Student: The target is a bacterial CDGSH iron-sulfur domain-containing protein.

Target sequence: MPTTRITVQNNGSLRVEGDFEIADAEGRVFGLAGRTRVTLCRCGQSKDKPFCDSAHKTCGFDSVVIARDLPPPAPKPAPPVASPPVAPPTA

Starting minibinder sequence: SPEDEELYRELEEIVRRYLDRGKSRKEIYERLIEKLREAPPPDAELYMDGADKFLNKEEAKRQ

In silico complex, binder last:
């Protein structure tokens, strides 16, 4: 079982359950006060983003998601050509 | 907790009052959302889910 599960709720929020952190863009972590469950805005209308405030119930949010396999990840750009690292001496 | 129980009772009272006044589900949800902005936001949907179940039960009783 995963330590964290995110459930996409039909016409609603992302439910996050388990052992997790939520951080802002600067890497500062939200204090969760011991919560093991939060819901995050998916509809874009919450007045307290990133958290859901149930605005989806009144804004006409219409999104039904059925789980599927994602395609393989896109190829990453080639890294810059680098000199091979010098092997460390054998101790 | 006592605070959670009091909040649920307040939400239930809103539901009863608005149903008695013939308000629509949309109007009820708008009022509940406004009330829940007074609570910590990470819990808002949990309380709304409870209020929604109560609303369904109350509507069924009044048919």
């Amino acid at each position: 079982m995963p330590t964290t599960r995110i459930t996409v709720q039909n016409n609603g929020s992302l439910r996050v359950e388990g052992d997790f952190e939520i951080a802002d863009a600067e890497g500062r972590v939200f204090g969760l006060a011991g919560r093991t469950r939060v819901t995050l805005c998916r509809c874009g209308q919450s007045k307290d983003k990133p958290f859901c405030d149930s605005a989806h119930k009144t804004c006409g949010f219409d999104s039904v998601v059925i789980a599927r396999d994602l395609p393989p990840p896109a190829p990453k750009p080639a890294p810059p050509v680098a000199s091979p690292p010098v092997a460390p001496p054998t101790a | 907790s006592p605070e959670d129980e009091e909040l649920y009772r307040e939400l239930e009272e809103i539901v009863r009052r608005y149903l008695d006044r013939g308000k629509s589900r949309k109007e009820i949800y708008e009022r509940l959302i406004e009330k829940l902005r007074e609570a910590p936001p990470p819990d808002a949907e949990l309380y709304m889910d409870g209020a929604d179940k109560f609303l369904n039960k109350e509507e069924a009783k009044r048919q």

Tutor: All structures and binding effects here come from computation rather than measurement.

Student: The first candidate makes the replacements E30R and E45D in the binder. What's the binding verdict?

Tutor: Unfavorable: predicted binding is weaker than for the starting design, our reference. There, E30 rests against target T58, while E45 hydrogen-bonds to target S13 and T39. The candidate has no reliable pose, so its new contacts are unknown.

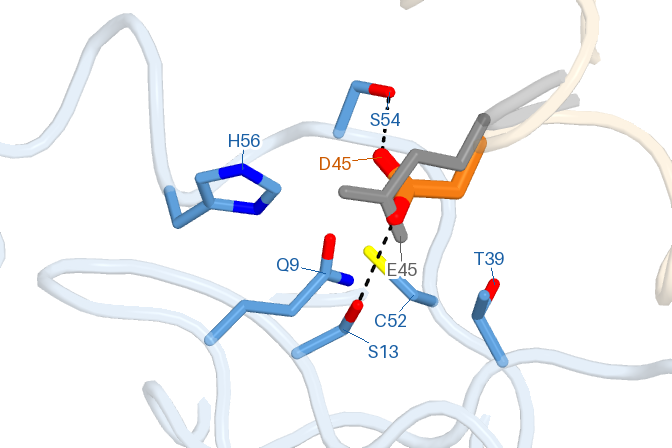
E45D near target S13, T39 and H56, with the old side chain gray, the new one orange and target residues blue. The close-ups each come from a single predicted structure, whose polar contacts are dashed; a bond that most other predictions lack is treated as absent in the text.

Student: True or false: with I33K, E45M and D52R, the binder no longer binds as well as the reference.

Tutor: True, it is predicted to bind less well, and its placement is uncertain. I33 normally lies against target S54. Methionine cannot reproduce E45's hydrogen bonds, and D52R puts a positive charge where an acid paired with target K57.

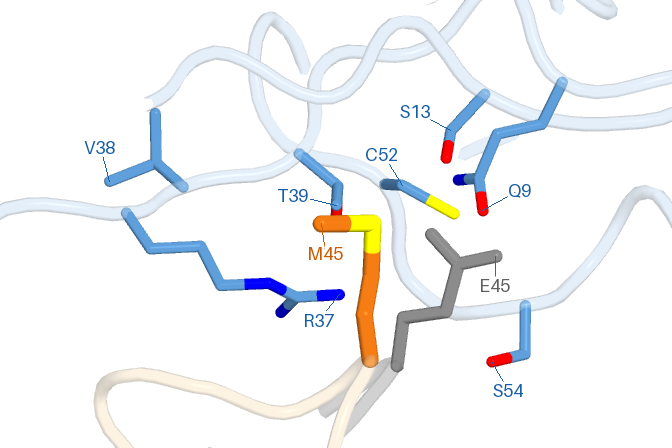
E45M overlaid on the earlier pose, near target S13, T39 and C52.

Student: Is the candidate with E30H, I33H and D43E an upgrade or a downgrade?

Tutor: A predicted downgrade, with no dependable pose. The histidine rings may fit poorly against target S54 and T58, while D43E lengthens the acid that paired with target R35.

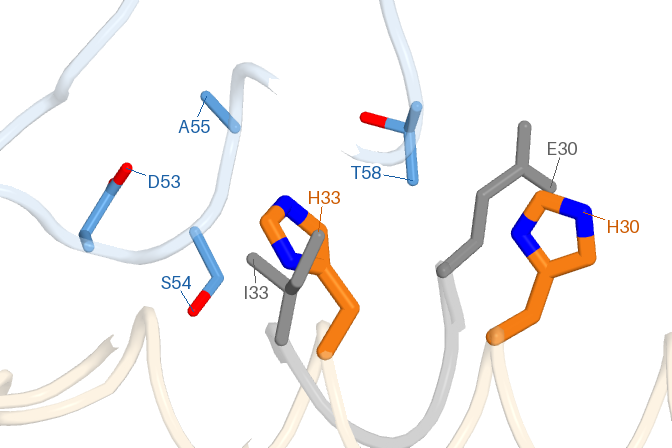
I33H and E30H near target S54 and T58.

Student: Do E30M and E45Y weaken binding?

Tutor: Yes, in the prediction. No clear pose emerges, but tyrosine may be too bulky for E45's spot among target S13, T39 and C52. The change beside target T58 could also contribute.

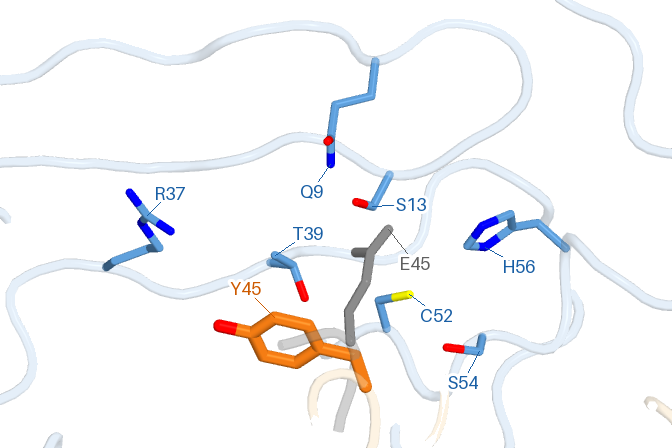
E45Y near target S13, T39 and C52.

Student: What's the verdict on R21K, P40R and E45D?

Tutor: Favorable: predicted binding is stronger, and this becomes the reference. Binder position 21 makes no steady contact either way. In the loop, P40 only grazed target R35, whereas R40 forms a salt bridge with target D48. In helix 3, the shorter D45 hydrogen-bonds to target S13 and H56 and has a backbone hydrogen bond with T39. Binder P42 also gains a backbone-to-backbone bond with target T39, and binder R37 meets target D53. Since E45D also appears in a losing candidate, its value may depend on its companions.

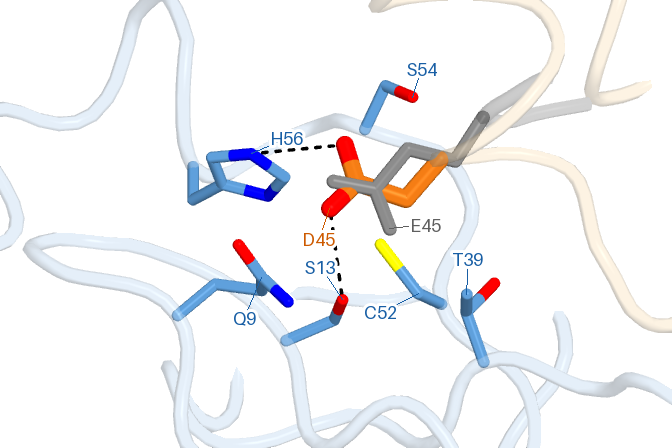
E45D near target S13, T39, C52 and H56.

Student: True or false: K21R, R40P and Y47F leave binding weaker than in this new reference.

Tutor: True, it is predicted to be far weaker, with no reliable pose. Binder K21 and Y47 have no steady target contacts, so losing R40's salt bridge to target D48 is the likeliest cause, though Y47F could affect the binder's fold.

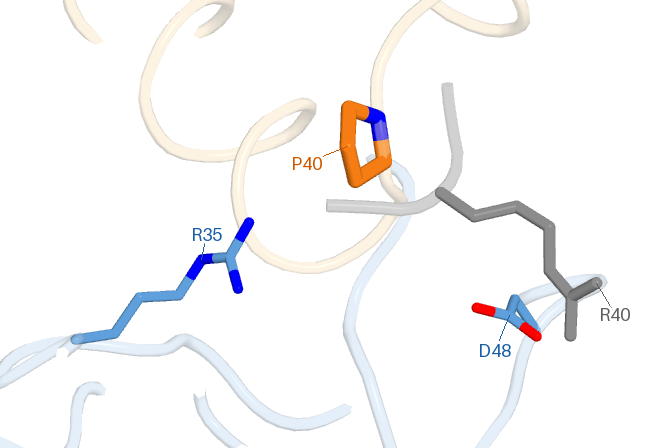
R40P near target R35 and D48.

Student: Are I33L, R37F and L46I an upgrade or a downgrade?

Tutor: A computed downgrade. L33 only brushes target S54 and T58, where isoleucine sat snugly. F37 gives up arginine's salt bridge to target D53, and I46 keeps target R37 and T39 but loses R15. Binder R40 also loses its bridge to target D48, and new contacts from binder D43 and A44 apparently fail to compensate.

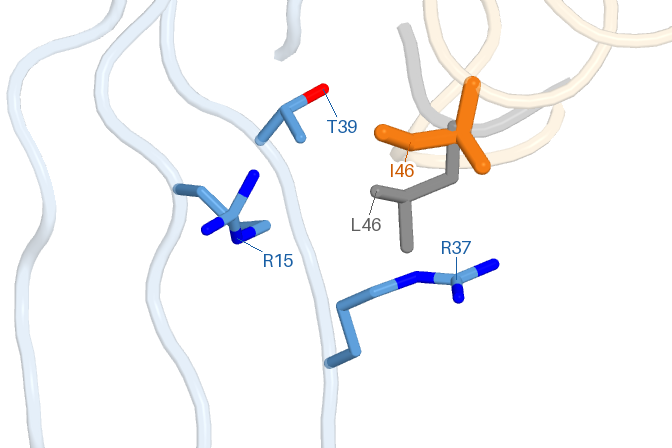
L46I near target R15, R37 and T39.

Student: Do L36G and R40Y weaken binding?

Tutor: Yes, they are predicted to, and the pose is unresolved. Tyrosine lacks the charge that pairs R40 with target D48. Binder L36 only skims target D53 and S54, but a flexible glycine there may loosen helix 2.

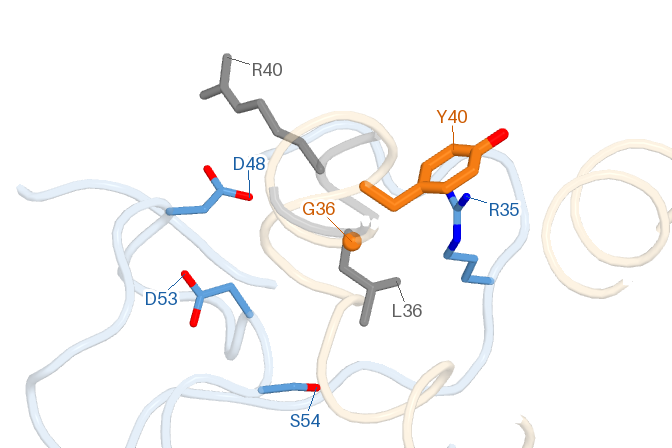
R40Y and L36G overlaid on the earlier pose, near target D48, D53 and S54.

Student: What's the verdict on D4E, R37A and L46E?

Tutor: Very unfavorable: much weaker predicted binding, without a trustworthy pose. Binder D4 has no steady contact, but alanine removes the bridge to target D53. Binder L46 lies against target R15, R37 and T39. An acid might seem suited to those arginines, yet the spot may prefer nonpolar packing.

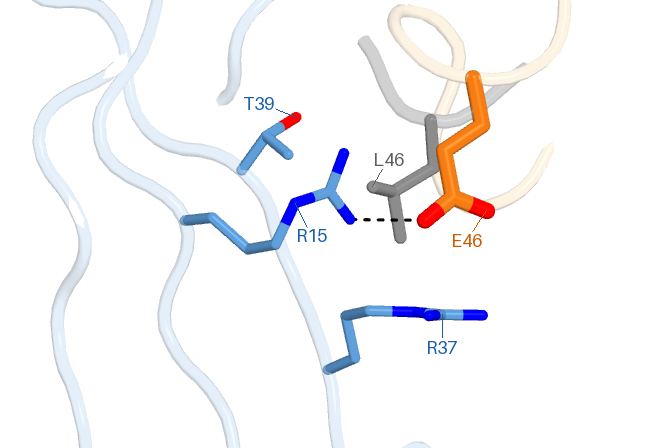
L46E near target R15, R37 and T39.

Student: True or false: with Y29F and R37F, binding falls short of the reference.

Tutor: True, far short in the prediction, with no settled placement. Y29F removes a hydroxyl from the ring lying against target K57, and R37F again removes the charge facing target D53, a plausible cost.

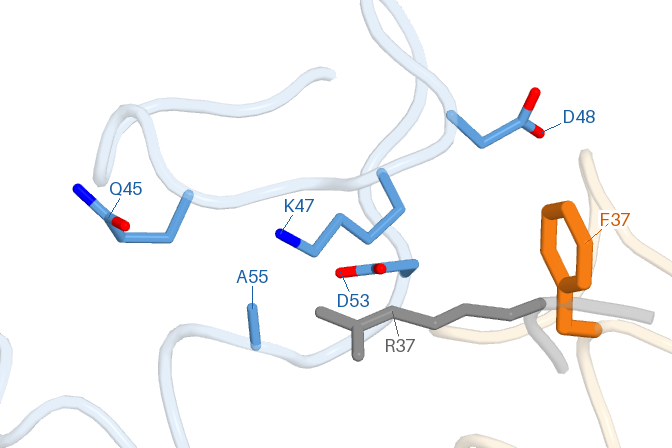
R37F near target K47 and D53.

Student: Upgrade or downgrade: E30P with D52G?

Tutor: A large predicted downgrade, leaving no clear pose. E30 hardly reaches target T58, but proline can disrupt its helix. Glycine removes D52's salt bridge to target K57 and may destabilize helix 3.

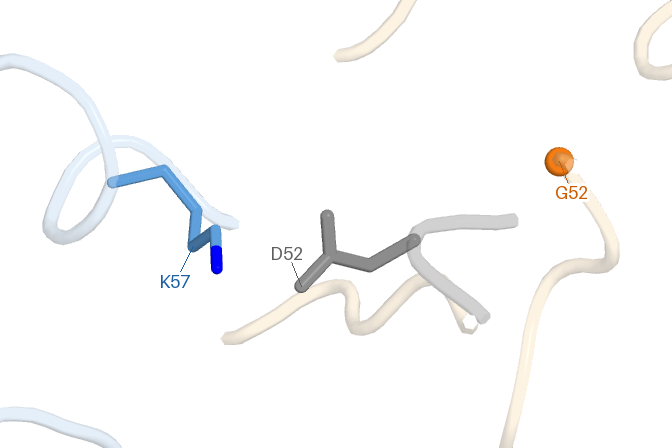
D52G overlaid on the earlier pose, near target K57.

Student: Do I33T, D43E and L46I weaken binding?

Tutor: No, they strengthen it in the prediction, and all three enter the reference. T33 trades packing against target S54 and T58 for a hydrogen bond to the S54 backbone. D43 made only glancing contacts, while the longer E43 reaches target R35 for a salt bridge. I46 again keeps target R37 and T39 and loses R15. D43E and L46I both appear in losing candidates too, so neither guarantees a gain.

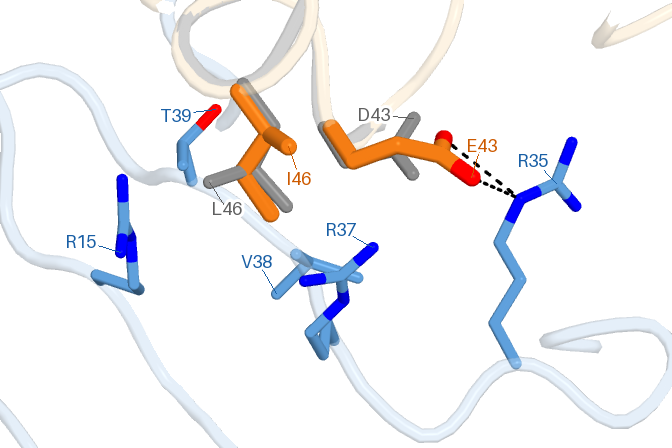
L46I and D43E near target R15, R35, R37 and T39.

Student: What's the verdict on P42S and D49Y?

Tutor: Strongly unfavorable: modelled binding is far weaker and the pose uncertain. P42 nestles against target R35, V38 and F51, and serine offers neither its nonpolar ring nor its rigidity. D49Y also removes the acid paired with target R15. Either loss could matter.

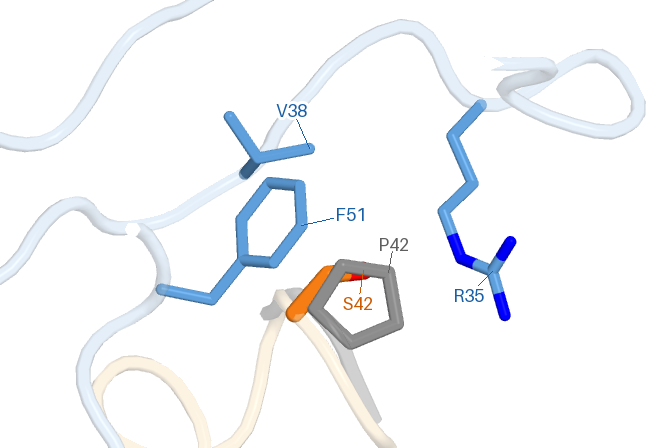
P42S near target R35, V38 and F51.

Student: True or false: R37W, A44M and D52E make the binder bind less well.

Tutor: True, far less well by prediction, with no dependable pose. Tryptophan cannot form the salt bridge to target D53. Methionine may crowd the spot where little A44 touches target D53 and makes a backbone hydrogen bond to T39. D52E keeps the charge facing target K57 but changes its reach.

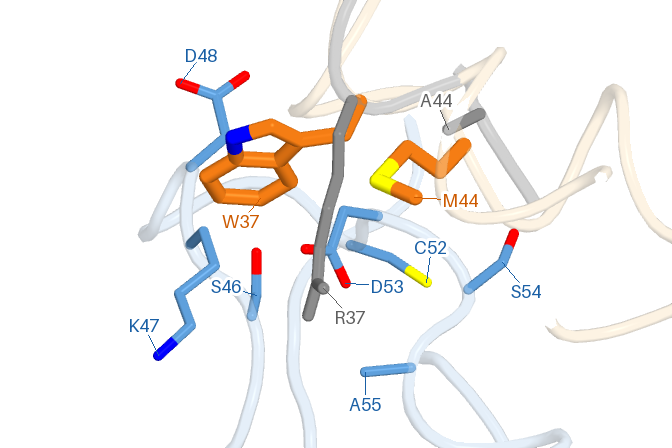
R37W and A44M overlaid on the earlier pose, near target K47, C52 and D53.

Student: Is K26L with T33I an upgrade or a downgrade?

Tutor: A predicted upgrade, and the new reference. K26 only grazed target T58, whereas L26 settles against it. I33 gives up threonine's hydrogen bond and regains packing with target S54 and T58. Binder D45 adds a hydrogen bond to target S54, while binder E30 loses its contact with T58. Nonpolar cover for this target helix seems useful, though neither replacement is tested alone.

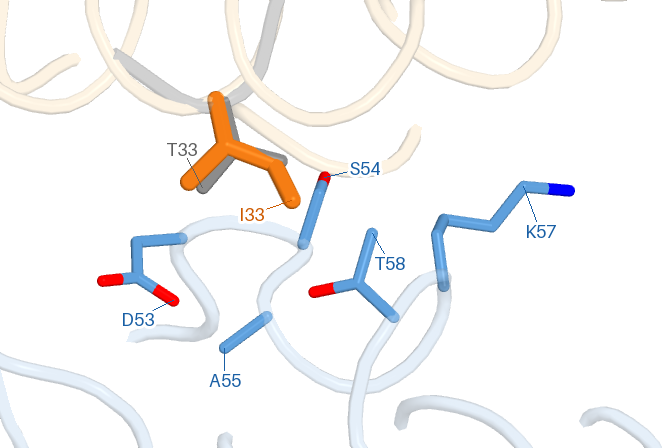
T33I near target S54 and T58.

Student: Do I33K, D45Q and D52Y weaken binding?

Tutor: Yes, greatly in the prediction, and no reliable pose remains. Lysine brings charge to the packing against target S54 and T58. The longer, neutral glutamine may upset D45's hydrogen bonds to target S13, S54 and H56, and tyrosine forfeits the salt bridge to target K57.

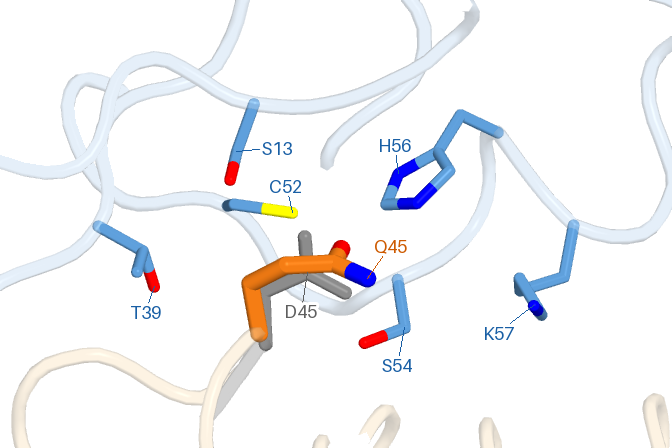
D45Q overlaid on the earlier pose, near target S13, S54 and H56.

Student: What's the verdict on K35R, E43D and Y47I?

Tutor: Very unfavorable: computed binding is much weaker, with the placement unclear. Shortening E43 may cost its bridge to target R35, although aspartate makes that bridge in the starting design. Binder K35 and Y47 have no steady target partners, so contacts don't fully explain the drop.

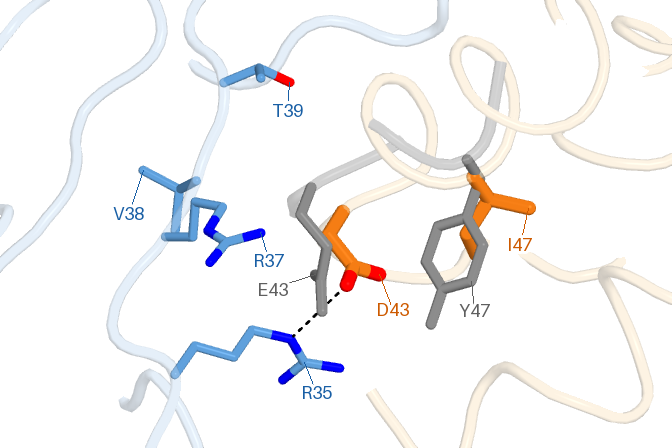
E43D and Y47I with target R35, R37, V38 and T39.

Student: Which design is best overall?

Tutor: The one carrying R21K, K26L, P40R, D43E, E45D and L46I. It has a confidently modelled interface and is predicted to bind far better than the start.

Its sequence: SPEDEELYRELEEIVRRYLDKGKSRLEIYERLIEKLREARPPEADIYMDGADKFLNKEEAKRQ

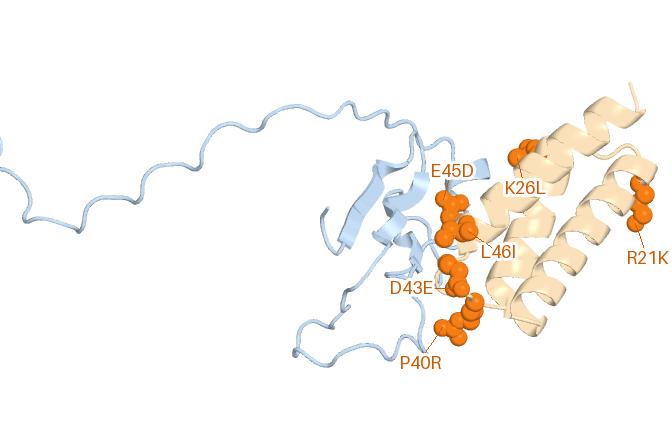
The final complex, with the target pale blue, the binder pale orange and side chains that differ from the start as orange spheres.

Student: What does this target want from a binder?

Tutor: The predictions favor matched charges: binder arginines at 37 and 40 for target D53 and D48, and binder acids at 43, 49 and 52 for target R35, R15 and K57. They favor a short acid at 45, alongside R40, to hydrogen-bond with target S13, S54 and H56. Proline at 42 and a small residue at 44 supply backbone hydrogen bonds to target T39.

For packing, they favor binder L26, Y29, I33 and M48 against target S54, K57 and T58, and a branched nonpolar residue at 46 against target R37 and T39. They disfavor removing or reversing the paired charges, bulky residues at 44 or 45, and proline or glycine within the contacting helices. Both candidates that replace binder Y47 also fare badly. Because every candidate combines replacements, each of these preferences remains an inference.